# Designing a minibinder against a Gordonia YbaB/EbfC protein

The target was a YbaB/EbfC family DNA-binding protein from Gordonia.

Target sequence: MSVMDEVQRTAERQLDMLEDVQRKLGTLTVQETGDDGRVTVDVDVSGAMIGLRLSAGAGNGRPAALADAIVRTAVRAATRVFTERAEIMSEFVAQFTELTGESLEPDSESVRPTFREPETEGES

Starting binder: MKKKKKKKKSKSDEEAIKEIEEIIEKFKELQKLMKKEFELLEKMKNVIKEGFESAGDPEDQKKSLKKAKELKEELQDVRKKAVKLLKELK

A model of the two together, with the target as the first chain:
């Protein structure tokens, strides 16, 4: 069990975390409905509308009301996807920080108390 | 060929158009931040892979981990900006 093995294991875990978060983001989509169910919007992780479905009576036959309903529905969908994305990223940053801090910090800076022990005194 | 648009309800339509334009601008900013976020994740992955491939030298791996931490802090800045914009949409 060498120091090199511990550093490599930490790097492997960090790569796994990065690939996992990228995978979670890559599969994130949100569907929202509006106009009393007559408007349905699908949004991907970038906030892009990737699906739109209208049923009978959408906008009550008024183009301006329909446009407003579509935009409002897309906004709710994108707000949800960005919120879920922010939660995923918050968890990732916390986990990554914890792993990185542990791999870099443990005893490398607390030299004095351990080094001060009598071994230095026994030299002579 | 140039046509003036007909207004129907000048006050209501103008306010709705302005609201939509503001939403679109915030969306564009969020999309830029999300692209940057993805780019930083790729950079972090590449930096750690480079250090992993230098398995014979702990100094190189330690340097790569420090660089990945710096990228993570930059990622947090991007994330904070995105959350601020997201709150403005709500």

Every structure and binding effect described here was computed, and none was measured.

## The binder's two helices and the target's nonpolar face

We begin with the binder mutations Ala68Phe/Lys90Thr, which gave a predicted loss against the starting design, our initial template. Phe68, on the second helix, made a new contact with target Phe96, but Thr90 only grazed target Thr79, where the lysine had rested. Contacts with target Val7 and Val93 also disappeared.

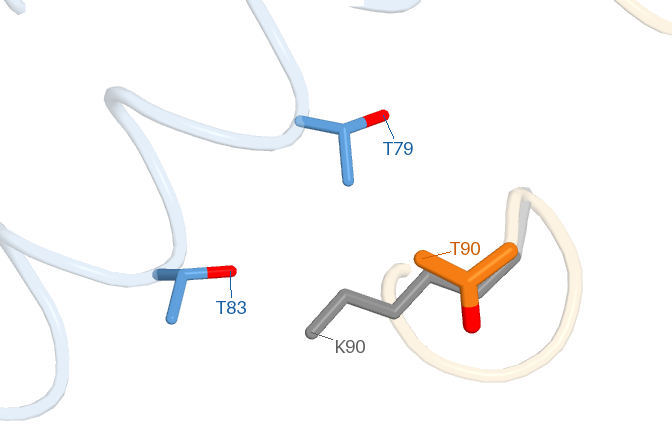
Lys90Thr near target Thr79 and Thr83, with the old side chain gray, the new one orange and target residues blue, as in all close-ups. Dashes in these pictures mark polar contacts in a single prediction; the text follows the consensus of the predictions, so the two can differ.

Ile48Gln/Lys49Tyr, on the first helix, underperformed badly in silico. Ile48 had nestled against target Ala11, Gln14, Leu15 and Phe96, whereas glutamine hydrogen-bonded to Gln14 and leaned on Leu18. Tyr49 kept the lysine's contact with target Leu15, so suspicion fell on the polar amide in a largely greasy spot.

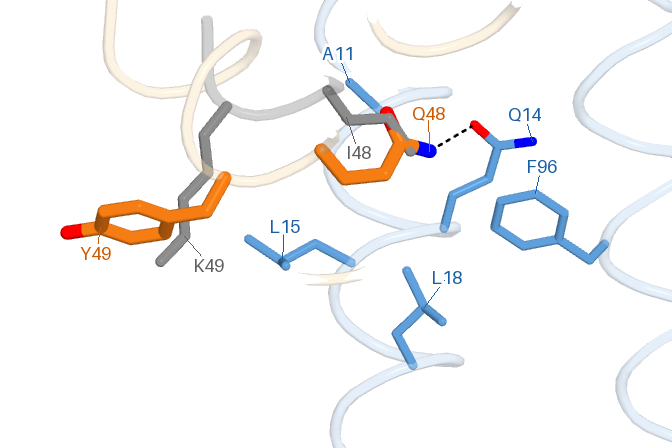
Ile48Gln/Lys49Tyr with target Ala11, Gln14, Leu15, Leu18 and Phe96.

The next candidate, Leu41Phe/Leu75Phe/Leu86Glu, was predicted to bind much more weakly. Phe41 traded target Gln22 for Leu18, and Phe75 stayed on target Met89. Glu86 hydrogen-bonded to target Thr83 but gave up the leucine's packing on Phe82. Either the added bulk or that lost nonpolar contact could have been responsible.

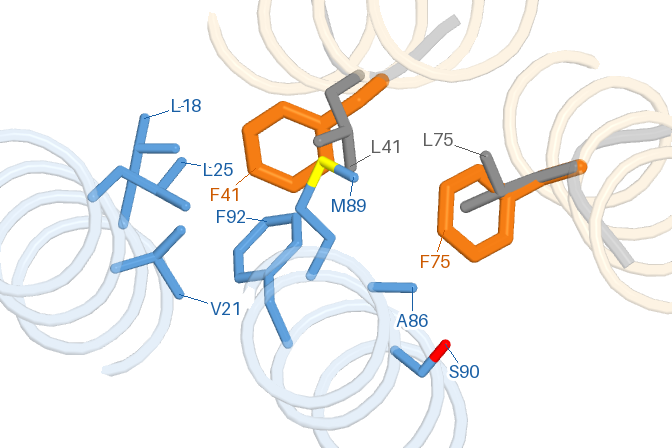
Leu41Phe/Leu75Phe near target Val21, Met89 and Phe92, with the old binder laid onto the new pose.

With Leu41Arg/Leu75Val came a large predicted loss, and the binder could not be placed reliably. Leu41 had sat among target Val21, Gln22, Met89 and Phe92, probably a costly place to bury a charge. The shorter Val75 may also have loosened the packing on target Met89.

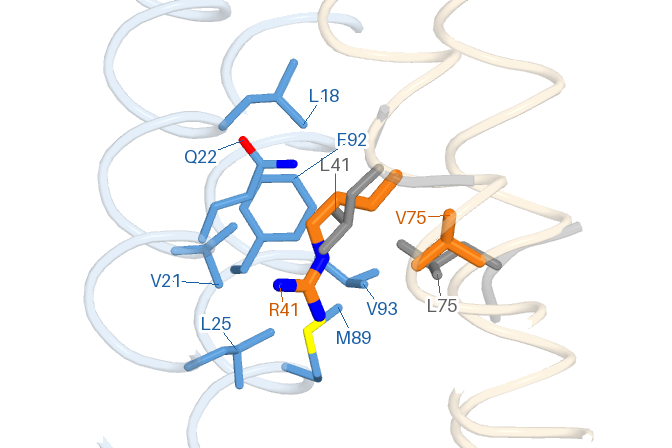
Leu41Arg/Leu75Val laid onto the earlier pose, near target Val21, Gln22, Met89 and Phe92.

## Target Arg85 and the length of the binder's first helix

Glu37Met/Lys62Val came out far behind in the prediction, with no dependable binding geometry. Glu37 had formed a salt bridge with target Arg85 and touched Met89, while Lys62 had no steady partner. Methionine cannot pair with a charge, making the missing bridge a plausible cause.

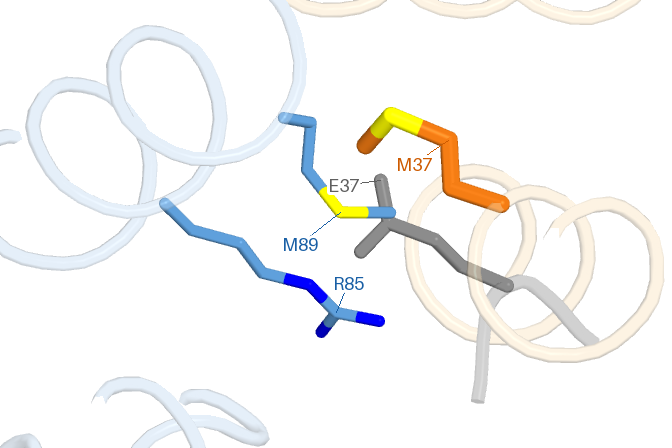
Glu37Met beside target Arg85 and Met89.

Glu19Met/Met44Leu/Gln76Tyr underperformed in silico. Leu44 preserved the methionine's contacts with target Leu18 and Phe96. However, Met19 dropped the salt bridge to target Arg72, and Tyr76 scarcely reached target Val93, against which the glutamine had packed.

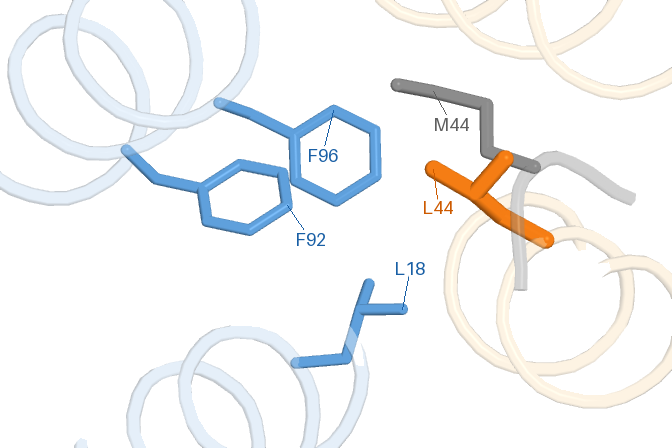
Met44Leu with target Leu18, Phe92 and Phe96.

For Ile48Trp/Ala55Ile/Lys62Trp, the predicted loss was large and the binding geometry uncertain. Ala55 had only brushed target Met4, and Lys62 had no lasting contact. Of the three, only Ile48 had been well packed, and tryptophan may have been too bulky for its place beside target Ala11 and Leu15.

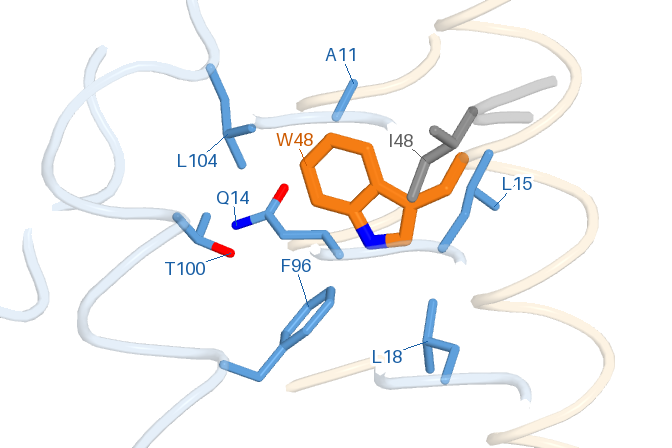
Ile48Trp among target Ala11, Gln14, Leu15, Leu18 and Phe96.

Lys8Glu/Glu37Leu was predicted to bind far more weakly, and no convincing complex emerged. Lys8 lay in a loop without a steady target contact. That pointed again to position 37, where leucine offered no charge to complement target Arg85.

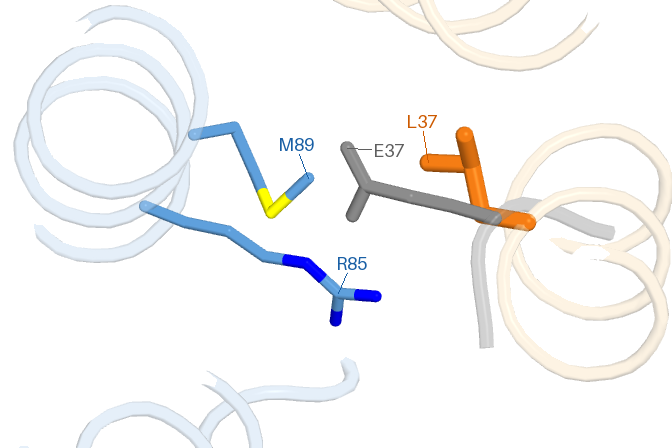
Glu37Leu laid onto the earlier pose, beside target Arg85 and Met89.

Leu41Trp/Met44Leu/Ala55Ser came out behind in the prediction. Trp41 reached target Leu25 instead of Gln22, and the binder shifted. Neither Leu44 nor Ser55 held a steady contact, Leu30 left target Phe82, and Ile48 left target Ala11 and Gln14. The large ring may have displaced the helix, and new packing near target Val71 and Ala74 apparently did not compensate.

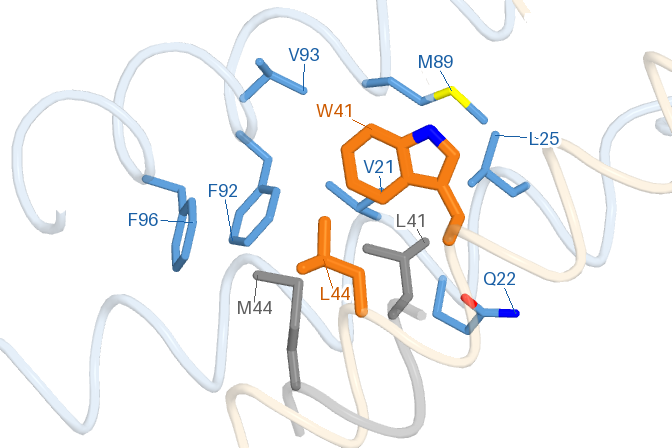
Leu41Trp/Met44Leu with target Val21, Leu25, Met89, Phe92 and Phe96.

Ile23Phe/Glu37Val/Gln61His produced a steep predicted loss. Phe23 stayed on target Val75, and His61 touched target Met4 in place of Val7. Val37 still packed on target Met89 but could not bridge to Arg85, suggesting that the glutamate's charge mattered more than its packing.

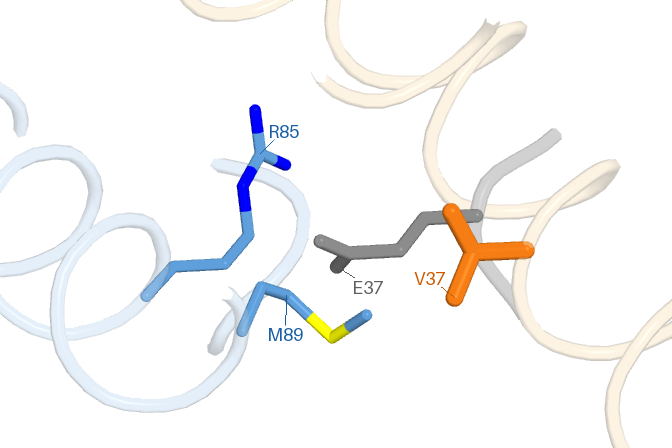
Glu37Val beside target Arg85 and Met89.

## The target helix from Phe82 to Thr97

Met34Asn/Arg79Lys outperformed the template in silico. Met34 had packed on target Phe82 and Arg85, with a backbone hydrogen bond to the arginine. Asn34 kept its Arg85 contacts and added another hydrogen bond there, while the binder's Gln31 took up Phe82. Lys79 retained target Ser90 but let go of Met89.

An amide suits an arginine neighbor, which may explain the gain, though neither mutation was tried alone. Both were carried forward in the new template.

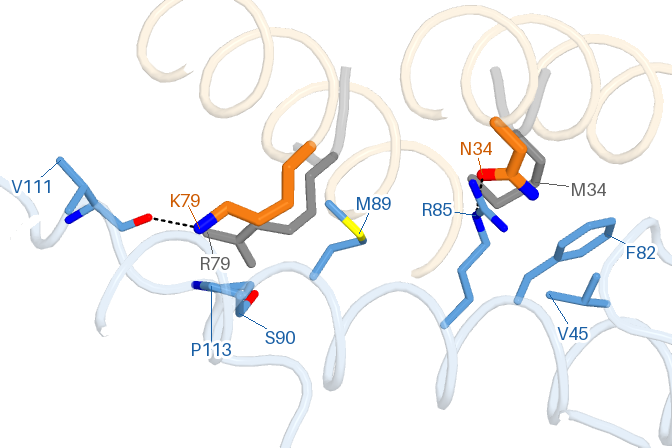
Met34Asn/Arg79Lys with target Phe82, Arg85, Met89 and Ser90.

Leu30Phe/Leu89Thr was predicted to bind more weakly than this template. Phe30 packed on target Phe82 as leucine had, and position 89 remained at the fringe of target Thr79. The binder's Gln31 lost its hold on Phe82, perhaps crowded out by the new ring.

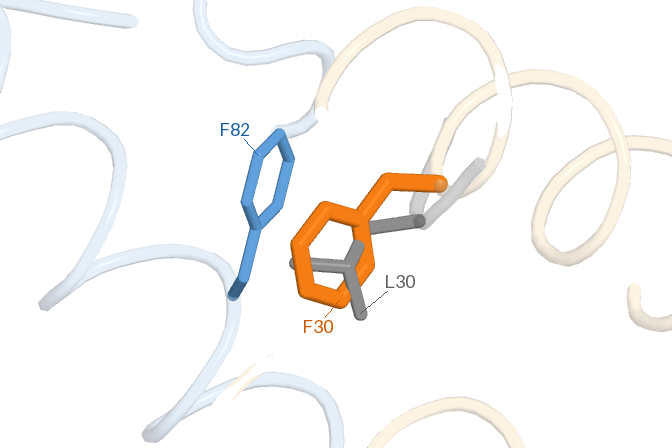
Leu30Phe beside target Phe82.

Ile48Met/Lys79Arg fell far behind in the prediction. Arg79 regained target Met89, but Met48 kept only target Gln14 and Leu15, losing Ala11 and Phe96. The binder's Gln31 also lost Phe82 and its hydrogen bond to the backbone of target Ser46. Flexible methionine may have fitted less well than branched isoleucine, although undoing Arg79Lys could also have contributed.

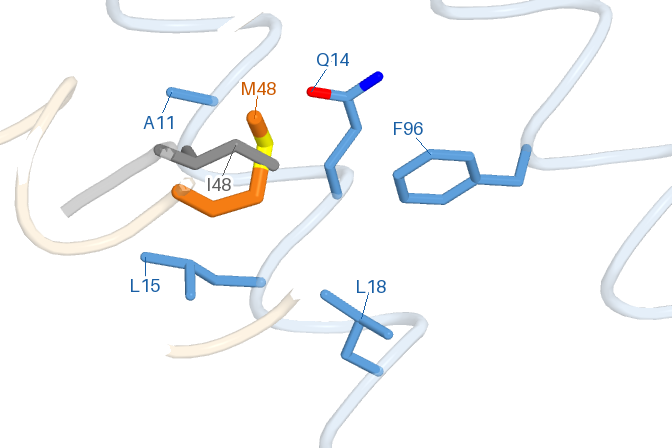
Ile48Met among target Ala11, Gln14, Leu15, Leu18 and Phe96.

Lys5Leu/Lys72Phe/Asp77Lys brought a predicted gain. Lys72 had packed on target Phe96, hydrogen-bonded to Thr97 and formed a salt bridge with Glu102. Phe72 exchanged the polar links for packing across target Val93, Phe96 and Thr97, a mostly nonpolar patch suited to a ring. Meanwhile, Ile48 lost touch with Phe96.

Positions 5 and 77 had no steady target contact before or after, so Phe72 was the likeliest contributor, though it was never isolated. All three mutations entered the template.

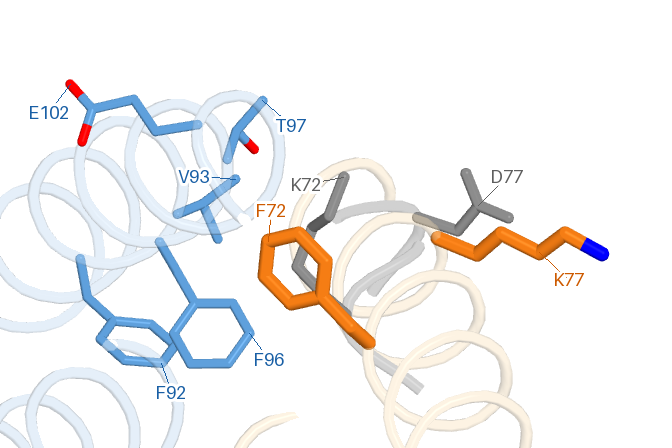
Lys72Phe/Asp77Lys with target Val93, Phe96, Thr97 and Glu102.

## The two ends of the interface and its center

Lys2Phe/Ile48Val/Phe52Ile left predicted binding about unchanged, and the template stayed. Ile48 had by now packed only on target Ala11, and valine added Leu15 and Leu18. Ile52 kept target Ala11, Glu12 and Leu15 but lost Gln8, which hydrogen-bonded to the binder's Gln61 instead. Phe2 found no steady partner.

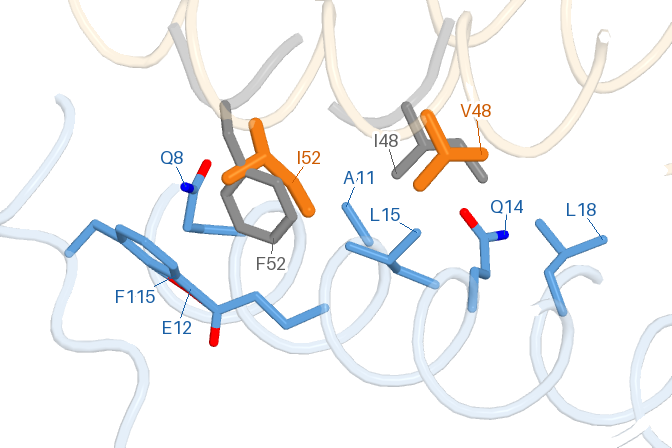
Ile48Val/Phe52Ile with target Gln8, Ala11, Glu12, Leu15 and Leu18.

Lys62Phe/Leu86Ile came out level in the prediction and was not kept. Position 62 still made no lasting contact, and Ile86 packed on target Phe82 and Thr83 just as leucine had, consistent with their similar size and chemistry.

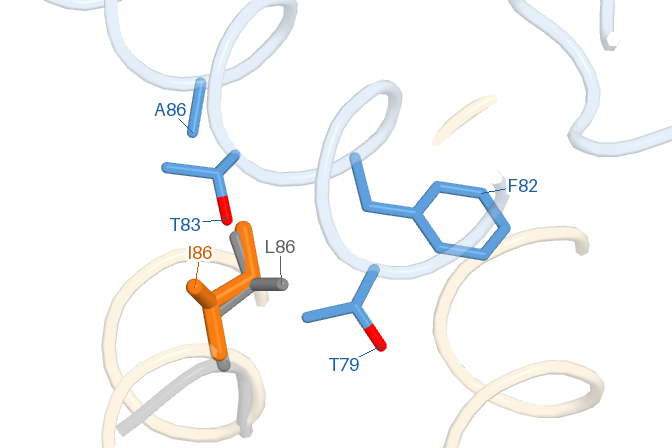
Leu86Ile near target Thr79, Phe82, Thr83 and Ala86.

Ile20Gln/Glu37Trp/Phe38Val underperformed by a wide margin in silico. Gln20 only skimmed target Val71, where isoleucine had packed, and Val38 lost the phenylalanine's faint contacts with target Gln22 and Arg85. Trp37 kept target Met89 but lacked the Arg85 salt bridge, and Asn34's backbone hydrogen bond to that arginine went too.

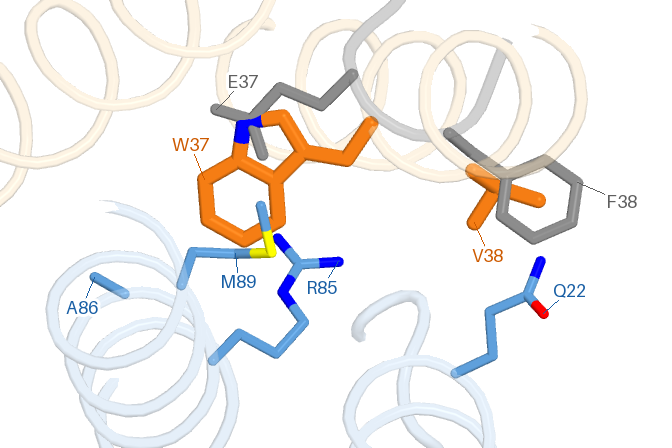
Glu37Trp/Phe38Val with target Gln22, Arg85, Ala86 and Met89.

Ile48Val/Lys79Val made no clear difference to predicted binding, so the template remained. Val48 touched target Leu15 as well as Ala11. Val79 kept target Met89 and Val93 but gave up the lysine's packing and hydrogen bond at Ser90, suggesting that this polar link was dispensable here.

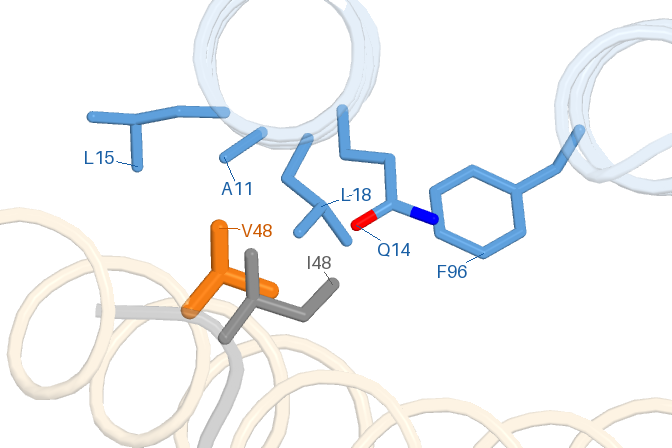
Ile48Val among target Ala11, Gln14, Leu15, Leu18 and Phe96.

## The interface as a whole

The best design carried Lys5Leu/Met34Asn/Lys72Phe/Asp77Lys/Arg79Lys. It was predicted to bind more tightly than the starting binder, with a confidently modelled interface.

Final binder: MKKKLKKKKSKSDEEAIKEIEEIIEKFKELQKLNKKEFELLEKMKNVIKEGFESAGDPEDQKKSLKKAKELFEELQKVKKKAVKLLKELK

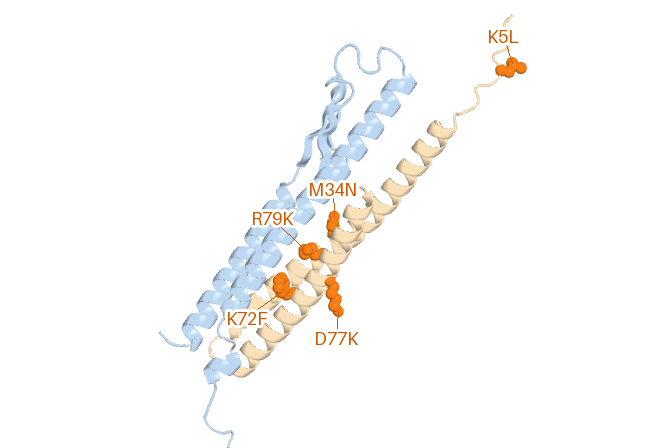
The final complex, with the target pale blue, the binder pale orange and side chains that differ from the start shown as orange spheres.

Because mutations always came in groups, preferences at single positions remain inferences. The predictions favored a long nonpolar face with a polar anchor at target Arg85, held by the binder's Glu37 and Asn34. Every candidate that replaced Glu37 with a hydrophobic residue suffered a large predicted loss. The binder also kept hydrogen bonds from Gln31 to target Ser46, and from Glu42 and Lys45 to target Gln22.

For packing, they favored leucine at binder position 41, against target Val21, Met89 and Phe92, and phenylalanine at 72, across target Val93, Phe96 and Thr97. Position 48 suited a compact, branched isoleucine or valine near target Ala11. The binder's Ile20, Ile23, Phe27 and Leu30 covered the target from Val71 to Phe82, with Met44 on target Leu18 and Leu75 on target Met89. Binder position 86 accepted leucine or isoleucine, and 79 lysine or valine.

The predictions argued against removing the charge at binder position 37, putting rings or arginine at 41, and using glutamine, methionine or tryptophan at 48. Less firmly, they disfavored a ring at 30 and polar side chains at 20 or 86.